The target is a DUF3077 domain-containing protein from Pseudomonas.

Target sequence: MKLKTTGVATFACDTPKGKVELLRVMPGLAAEEVLQDVVKMLSCMTELTRRAMARPDDVEVLMRSGYYLNGMAKALVEDLLLGLHGESGATAH

Starting antibody Fv, with heavy (HC) and light (LC) chains each numbered sequentially: VH: EVQLVQSGAEVKKPGESLRISCKGSGYLSIGVKIEWVRQMPGKGLEWMGDIKLDDSAFNYSPSFQGHVTISADKSISTAYLQWSSLKASDTAMYYCARARQSKGPFFAYWGQGTLVTVSS VL: DIVMTQTPLSLPVTPGEPASISCKSSQSLTFEDPDLQGLTWYLQKPGQSPQLLIYWASNRESGVPDRFSGSGSGTDFTLKISRVEAEDVGVYYCQNTYSIRYTFGQGTKLEIK

Modelled complex:
Amino acid sequence: MKLKTTGVATFACDTPKGKVELLRVMPGLAAEEVLQDVVKMLSCMTELTRRAMARPDDVEVLMRSGYYLNGMAKALVEDLLLGLHGESGATAH
Amino acid sequence: EVQLVQSGAEVKKPGESLRISCKGSGYLSIGVKIEWVRQMPGKGLEWMGDIKLDDSAFNYSPSFQGHVTISADKSISTAYLQWSSLKASDTAMYYCARARQSKGPFFAYWGQGTLVTVSS
Amino acid sequence: DIVMTQTPLSLPVTPGEPASISCKSSQSLTFEDPDLQGLTWYLQKPGQSPQLLIYWASNRESGVPDRFSGSGSGTDFTLKISRVEAEDVGVYYCQNTYSIRYTFGQGTKLEIK
């Protein structure tokens, strides 16, 4: 059985008023393709971090970009975990 | 099994504050969202907003933004709906609900409802 | 926000006869996978909390009798009850579960005449 995204997880951003849900994971995406995209996002975050260390004047914008990529990657992985665990995993508190 | 248990009915006067609760059980802690739904007397269902229990990320309906506060305490798996100053128009039944997280964002689990009556 | 419009708002039905409820959305509810339609149906029986009937437009929730069926795509959706029984009385709601702002239709009150 091929695992697919559920569409339940969301990407949330910090704002001055708190953490706000902004975007949602699309349901029905194949897990392998999603994980490949997550790997690409992690690779981008690695490069953004390297450039931030080398460019002190650009640190804020580079790290802010990494923040958004991290949030999106986290939401994708969370959504896949929800599909894997299902309701049967809910007994573990 | 997933259960949502809400706090009891409230009778309040205009201008008073109120916080009602929705306590969840029988679910994974990761990624759980609690949805709040209002039903005014004799009226239909209105989605108010939601909150993720693990990090308190929220999402409000534009109609309710600034009128109520949704919050959470993940240590006791509880979401809250709060008014700083109640109005008579806040008289309604308030439900909490939750998705069947392995299948999609549709509200598979509902609390029993909390009736809030605001009258002078 | 996506506006959900139900018709009729009131539906008196003779027991044993079929019933049909329409729900139209202001925007398409079709995901990238066209088999996924972000439309959900609920029933609220008198004095009870809402209960899930149909998810993804056409999937019956566990325990829902097979006389209930959902269909449609895009912006036009239908809930059908092949033979209405007394226990089917209540208010039926469609809901947008496509966006993260989960708007409901106005409700259709089904009652036995």

All structures and binding effects here are model predictions, not experimental findings.

## Mutant 1: LC Phe31

Computed against the starting design, our first baseline, methionine in place of LC Phe31 is strongly negative for binding. The phenylalanine, in CDR-L1, rests against target Met26 and Pro27, whereas the mutant yields no reliable bound structure. A flat, rigid ring may suit this nonpolar loop better than a flexible chain.

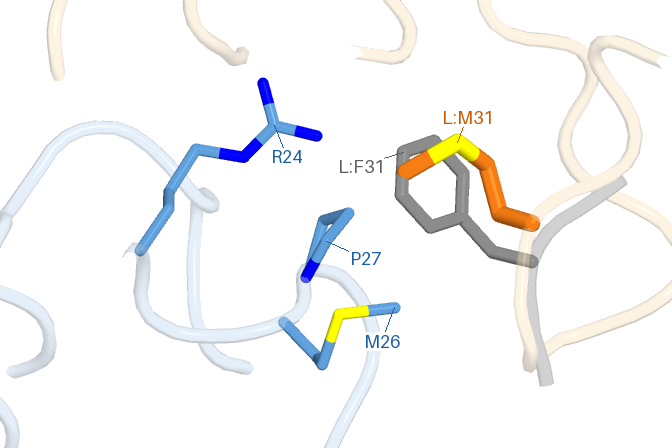
Methionine in place of LC Phe31 near target Arg24, Met26 and Pro27, with the old side chain gray, the new one orange and the target blue. Throughout, dashed lines are the polar contacts of just the one model drawn; the description keeps to bonds found in a majority of the models.

## Mutant 2: HC Phe58

For leucine in place of HC Phe58, the model expects binding to fall. This CDR-H2 residue keeps its backbone hydrogen bonds to target Lys19 and Glu21, but the ring's packing along Lys17 through Val20 disappears. Being hydrophobic is apparently not enough here.

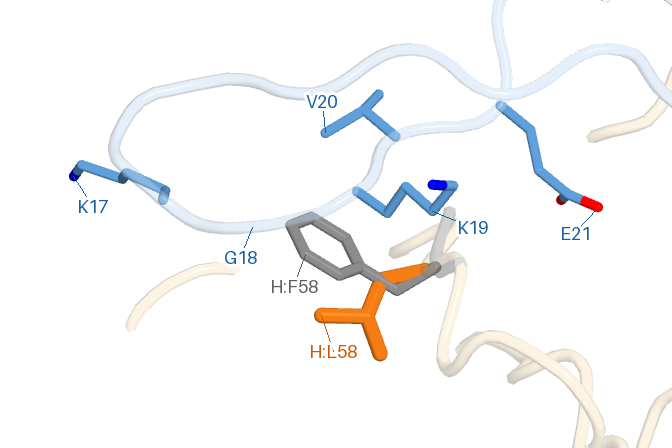
Leucine in place of HC Phe58, beside target Lys17 through Glu21.

## Mutant 3: LC Thr97

After substitution of isoleucine for LC Thr97, predicted affinity is about the same. Both side chains only graze target Arg24 from CDR-L3. Elsewhere, LC Asp33 gains a salt bridge to target Lys4 while HC Lys52 loses one to target Glu78. The baseline stays.

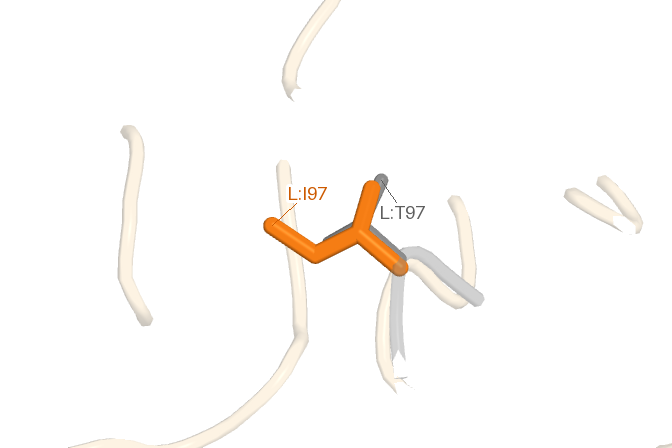
Isoleucine in place of LC Thr97, with no target residue close enough to draw.

## Mutant 4: HC Pro105

In comparison to the baseline, the binder carrying glycine in place of HC Pro105 shows a large predicted loss of affinity. Proline lies against target Arg24, and with glycine the model cannot place the binder confidently. Glycine offers no side chain for packing and probably loosens CDR-H3 as well.

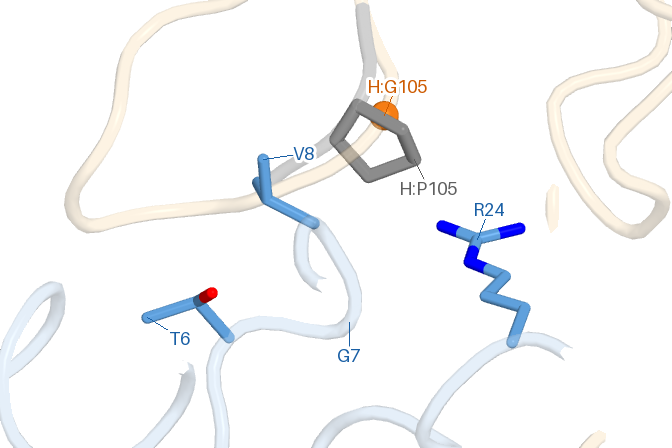
Glycine in place of HC Pro105, near target Thr6, Gly7, Val8 and Arg24.

## Mutant 5: LC Ile100

Methionine in place of LC Ile100 is flagged by the model as a possible affinity gain. From CDR-L3, isoleucine touches target Leu22 and Arg24, while methionine covers the whole stretch from Glu21 to Arg24. A longer, unbranched chain seems to follow this strand better, even though HC Lys52 loses its salt bridge to target Glu78. This mutant becomes the baseline.

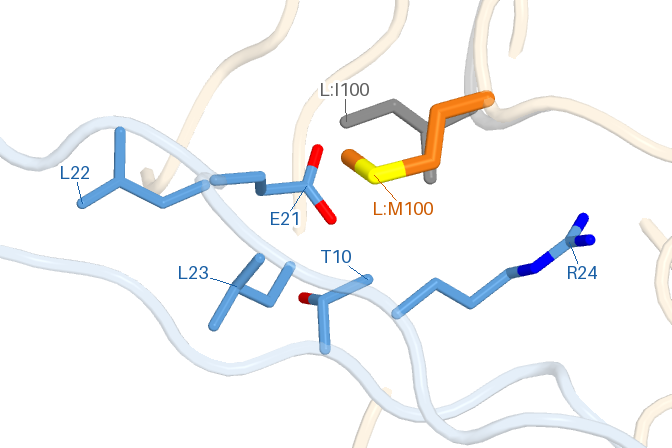
Methionine in place of LC Ile100, with target Thr10 and Glu21 through Arg24.

## Mutant 6: LC Glu32

Predicted binding with proline in place of LC Glu32 roughly holds. The CDR-L1 glutamate makes no lasting contact, and proline adds packing against target Met26. That contact brings no clear benefit, and the baseline is unchanged.

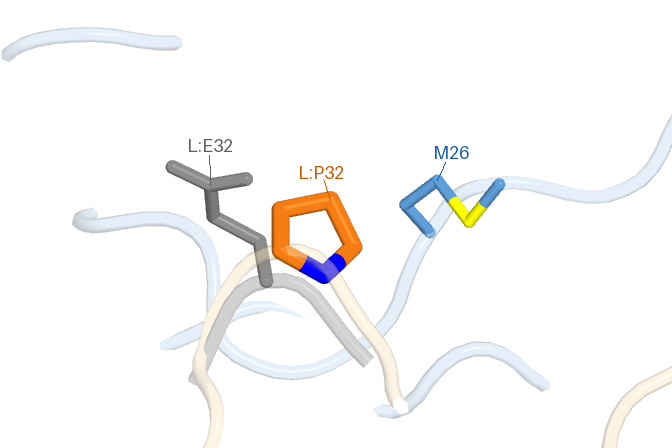
Proline in place of LC Glu32, beside target Met26.

## Mutant 7: HC Arg100

Computed against the baseline, aspartate in place of HC Arg100 is negative for binding. The CDR-H3 arginine lies against target Glu87, and aspartate puts a second negative charge near that acid. Lost packing and repulsion are both plausible costs.

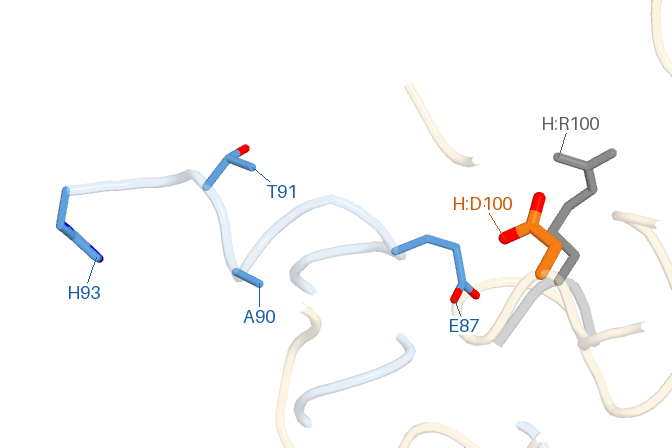
Aspartate in place of HC Arg100, near target Glu87, Ala90, Thr91 and His93.

## Mutant 8: HC Arg100 and Gln101

For valine in place of HC Arg100 together with methionine in place of HC Gln101, the model expects binding to fall. Valine loses touch with target Glu87. Methionine keeps glutamine's packing on target Leu82, but not the hydrogen bonds involving backbone at Thr6 and Glu87. HC Ser102 gains contact with target Gly83. We cannot divide the blame, although both mutants lacking HC Arg100 fare worse.

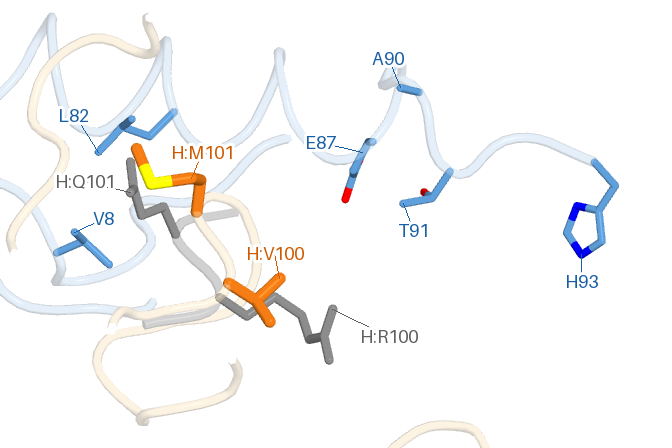
Valine and methionine in place of HC Arg100 and Gln101, near target Val8, Leu82 and Glu87.

## Mutant 9: HC Phe58

After substitution of asparagine for HC Phe58, predicted affinity is lower. As with leucine, the backbone bonds to target Lys19 and Glu21 survive while the packing along Lys17 through Val20 goes. A small polar amide seems unable to replace the ring's broad face.

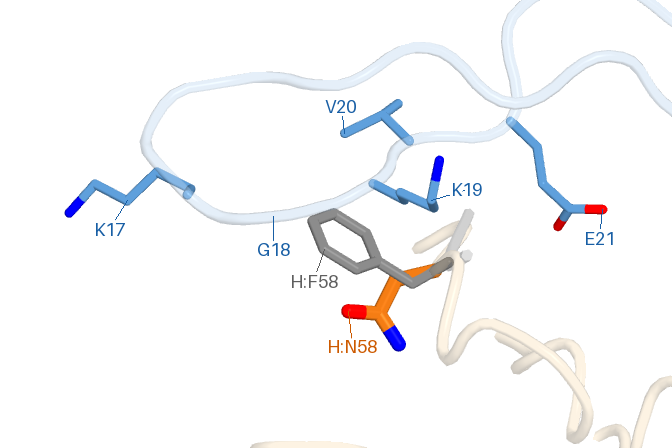
Asparagine in place of HC Phe58, beside target Lys17 through Glu21.

## Mutant 10: HC Lys52

In comparison to the baseline, the binder carrying arginine in place of HC Lys52 shows a predicted gain in affinity. Here the CDR-H2 lysine only rests on target Glu21. Arginine keeps that contact and hydrogen-bonds to both the backbone and side chain of target Thr10. Its reach and multiple donors probably outweigh the nearby positive charge of target Lys19.

Elsewhere, HC Asp55 gains a salt bridge to that lysine, and HC Ser102 and LC Ser99 add hydrogen bonds to target Glu87 and Arg24, respectively. This is the new baseline.

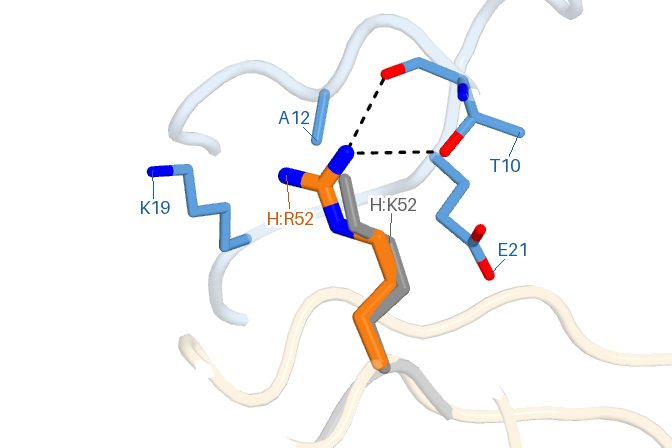
Arginine in place of HC Lys52, among target Thr10, Ala12, Lys19 and Glu21.

## Mutant 11: HC Leu28

Tyrosine in place of HC Leu28 is flagged by the model as probably making little difference to affinity. From CDR-H1, leucine brushes target Gly89, and tyrosine sits more fully against it, while LC Ser99 loses its bond to target Arg24. We keep the baseline.

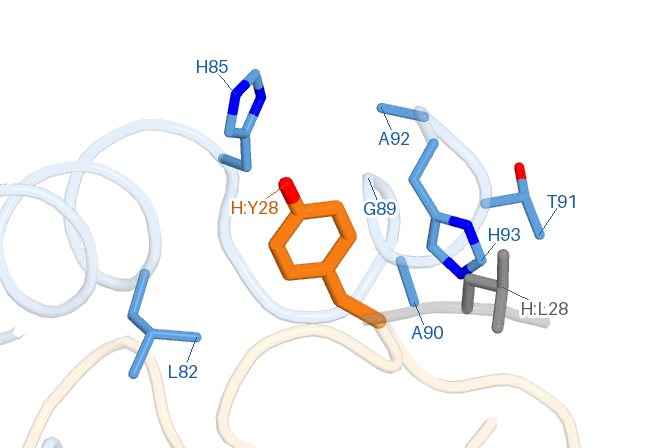
Tyrosine in place of HC Leu28 near target His85 and Gly89, with the old binder laid onto the new pose.

## Mutant 12: HC Gly31 and LC Glu32

Predicted binding with valine in place of HC Gly31 and proline in place of LC Glu32 improves. Neither original residue holds a steady contact. Valine now reaches from CDR-H1 to Glu78 and Leu82 on a target helix, proline again meets target Met26, and LC Ser99 loses its bond to target Arg24.

Proline alone changes little on an earlier baseline, which points toward valine's nonpolar packing, but valine is never tested alone. Both enter the baseline.

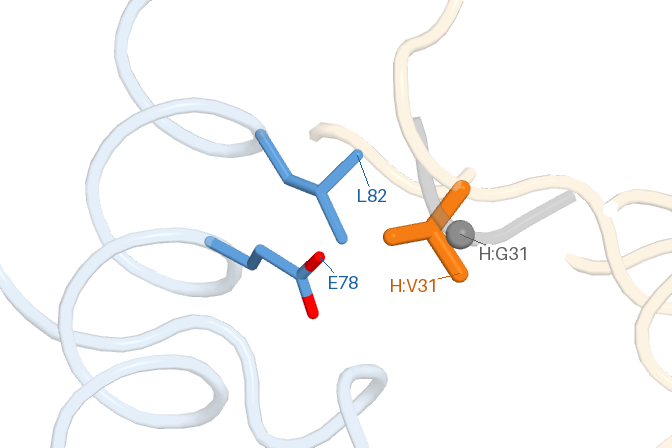
Valine in place of HC Gly31, beside target Glu78 and Leu82.

## Mutant 13: HC Ala57

Computed against the baseline, methionine in place of HC Ala57 is strongly negative for binding. Alanine touches only target Lys19, whereas methionine also reaches Ala12, Val20 and Glu21. However, HC Arg52 loses its packing on target Glu21, and HC Asp55 its packing on Lys19. The extra bulk probably displaces these CDR-H2 neighbors, so touching more of the target need not help.

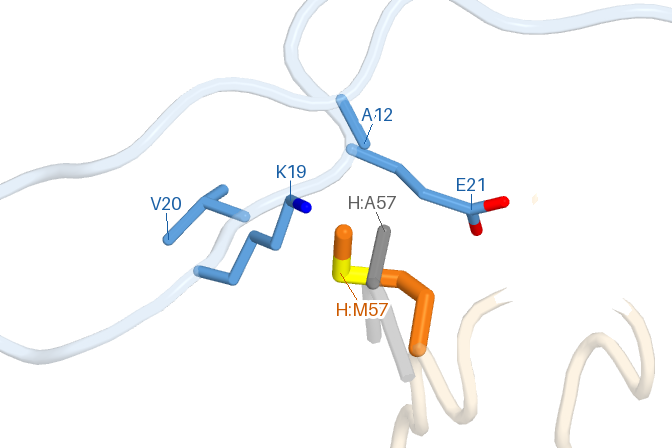
Methionine in place of HC Ala57, among target Ala12, Lys19, Val20 and Glu21.

## Mutant 14: HC Phe58

For glutamate in place of HC Phe58, the model expects binding to fall. Again the backbone bonds remain and the packing disappears, with no salt bridge to target Lys17 or Lys19 in return. Nonpolar, polar and acidic replacements all lose the same contacts, suggesting that the ring is what matters.

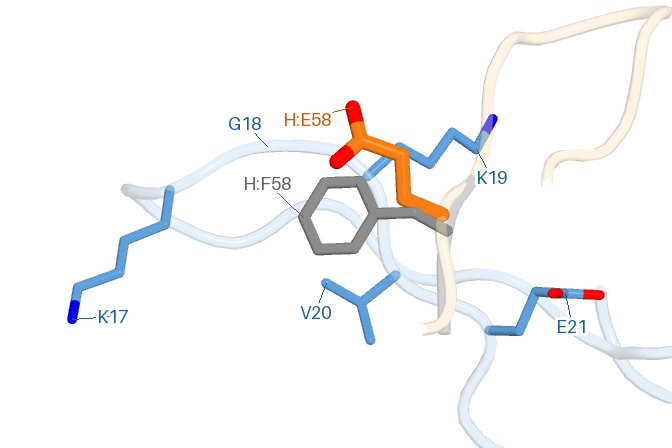
Glutamate in place of HC Phe58, beside target Lys17 through Glu21.

## Mutant 15: HC Arg98

After substitution of histidine for HC Arg98, predicted affinity is about the same. The CDR-H3 salt bridge to target Glu87 vanishes, as does some CDR-H1 packing on target Glu78 and Leu82. The contacts do not explain why this costs so little. The baseline stands.

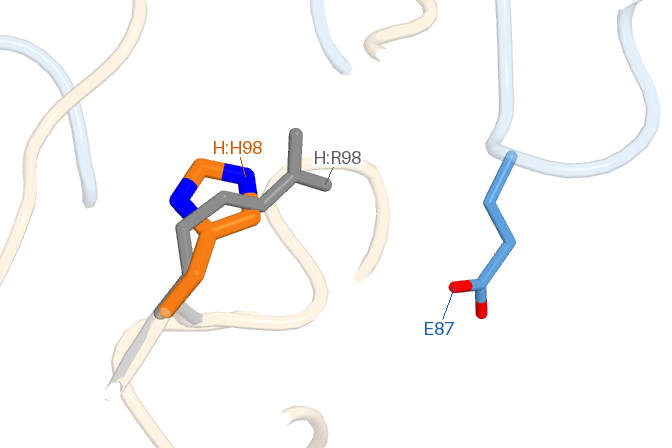
Histidine in place of HC Arg98, near target Glu87.

## Mutant 16: HC Tyr27

In comparison to the baseline, the binder carrying threonine in place of HC Tyr27 shows essentially no change in predicted affinity. The CDR-H1 tyrosine only skims target Glu87, and threonine makes no lasting contact, while HC Tyr109 now touches that glutamate. The substitution is not kept.

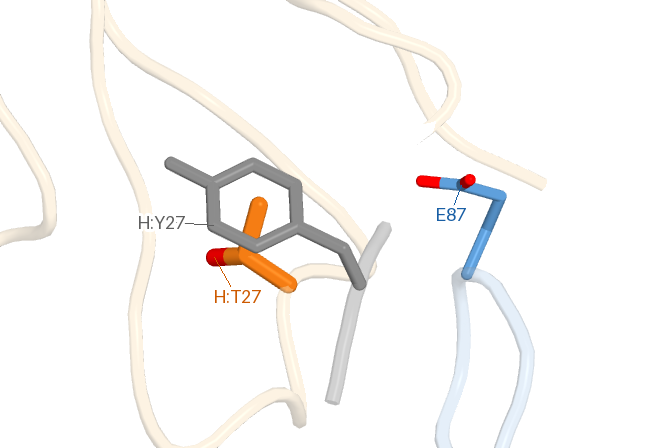
Threonine in place of HC Tyr27, near target Glu87.

## What the predictions favor

The best design is mutant 12, carrying HC Val31, HC Arg52, LC Pro32 and LC Met100. It is predicted to bind far better than the start, with moderate confidence in the modelled interface.

Final sequence: VH: EVQLVQSGAEVKKPGESLRISCKGSGYLSIVVKIEWVRQMPGKGLEWMGDIRLDDSAFNYSPSFQGHVTISADKSISTAYLQWSSLKASDTAMYYCARARQSKGPFFAYWGQGTLVTVSS VL: DIVMTQTPLSLPVTPGEPASISCKSSQSLTFPDPDLQGLTWYLQKPGQSPQLLIYWASNRESGVPDRFSGSGSGTDFTLKISRVEAEDVGVYYCQNTYSMRYTFGQGTKLEIK

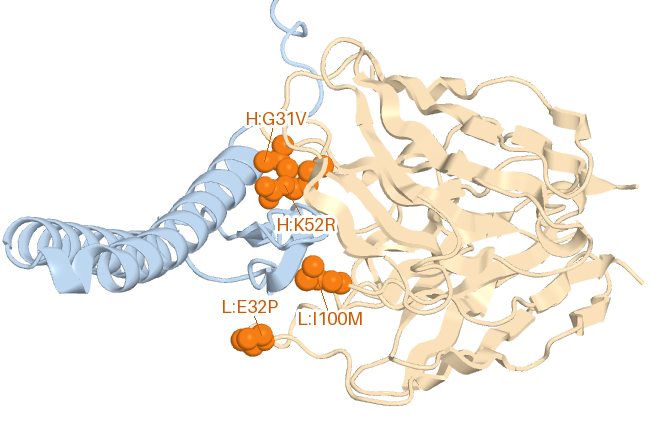
The final complex, with the target pale blue, the binder pale orange and side chains that differ from the start as orange spheres.

Along target Lys17 through Arg24, the predictions favor an aromatic ring at HC 58, a small residue at HC 57, proline at HC 105 and a long, flexible nonpolar chain at LC 100. Arginine at HC 52 supplies hydrogen bonds to target Thr10.

The target's Met26 and Pro27 favor phenylalanine at LC 31. Its helix at Glu78 and Leu82 appears to welcome valine at HC 31, tested only alongside LC Pro32, and its Glu87 favors arginine at HC 100.

The changes to avoid are removing the rings at HC 58, HC 105 or LC 31, adding bulk at HC 57, and placing an acid at HC 100. The substitutions tried at HC 27, 28 and 98 and at LC 97 make little predicted difference.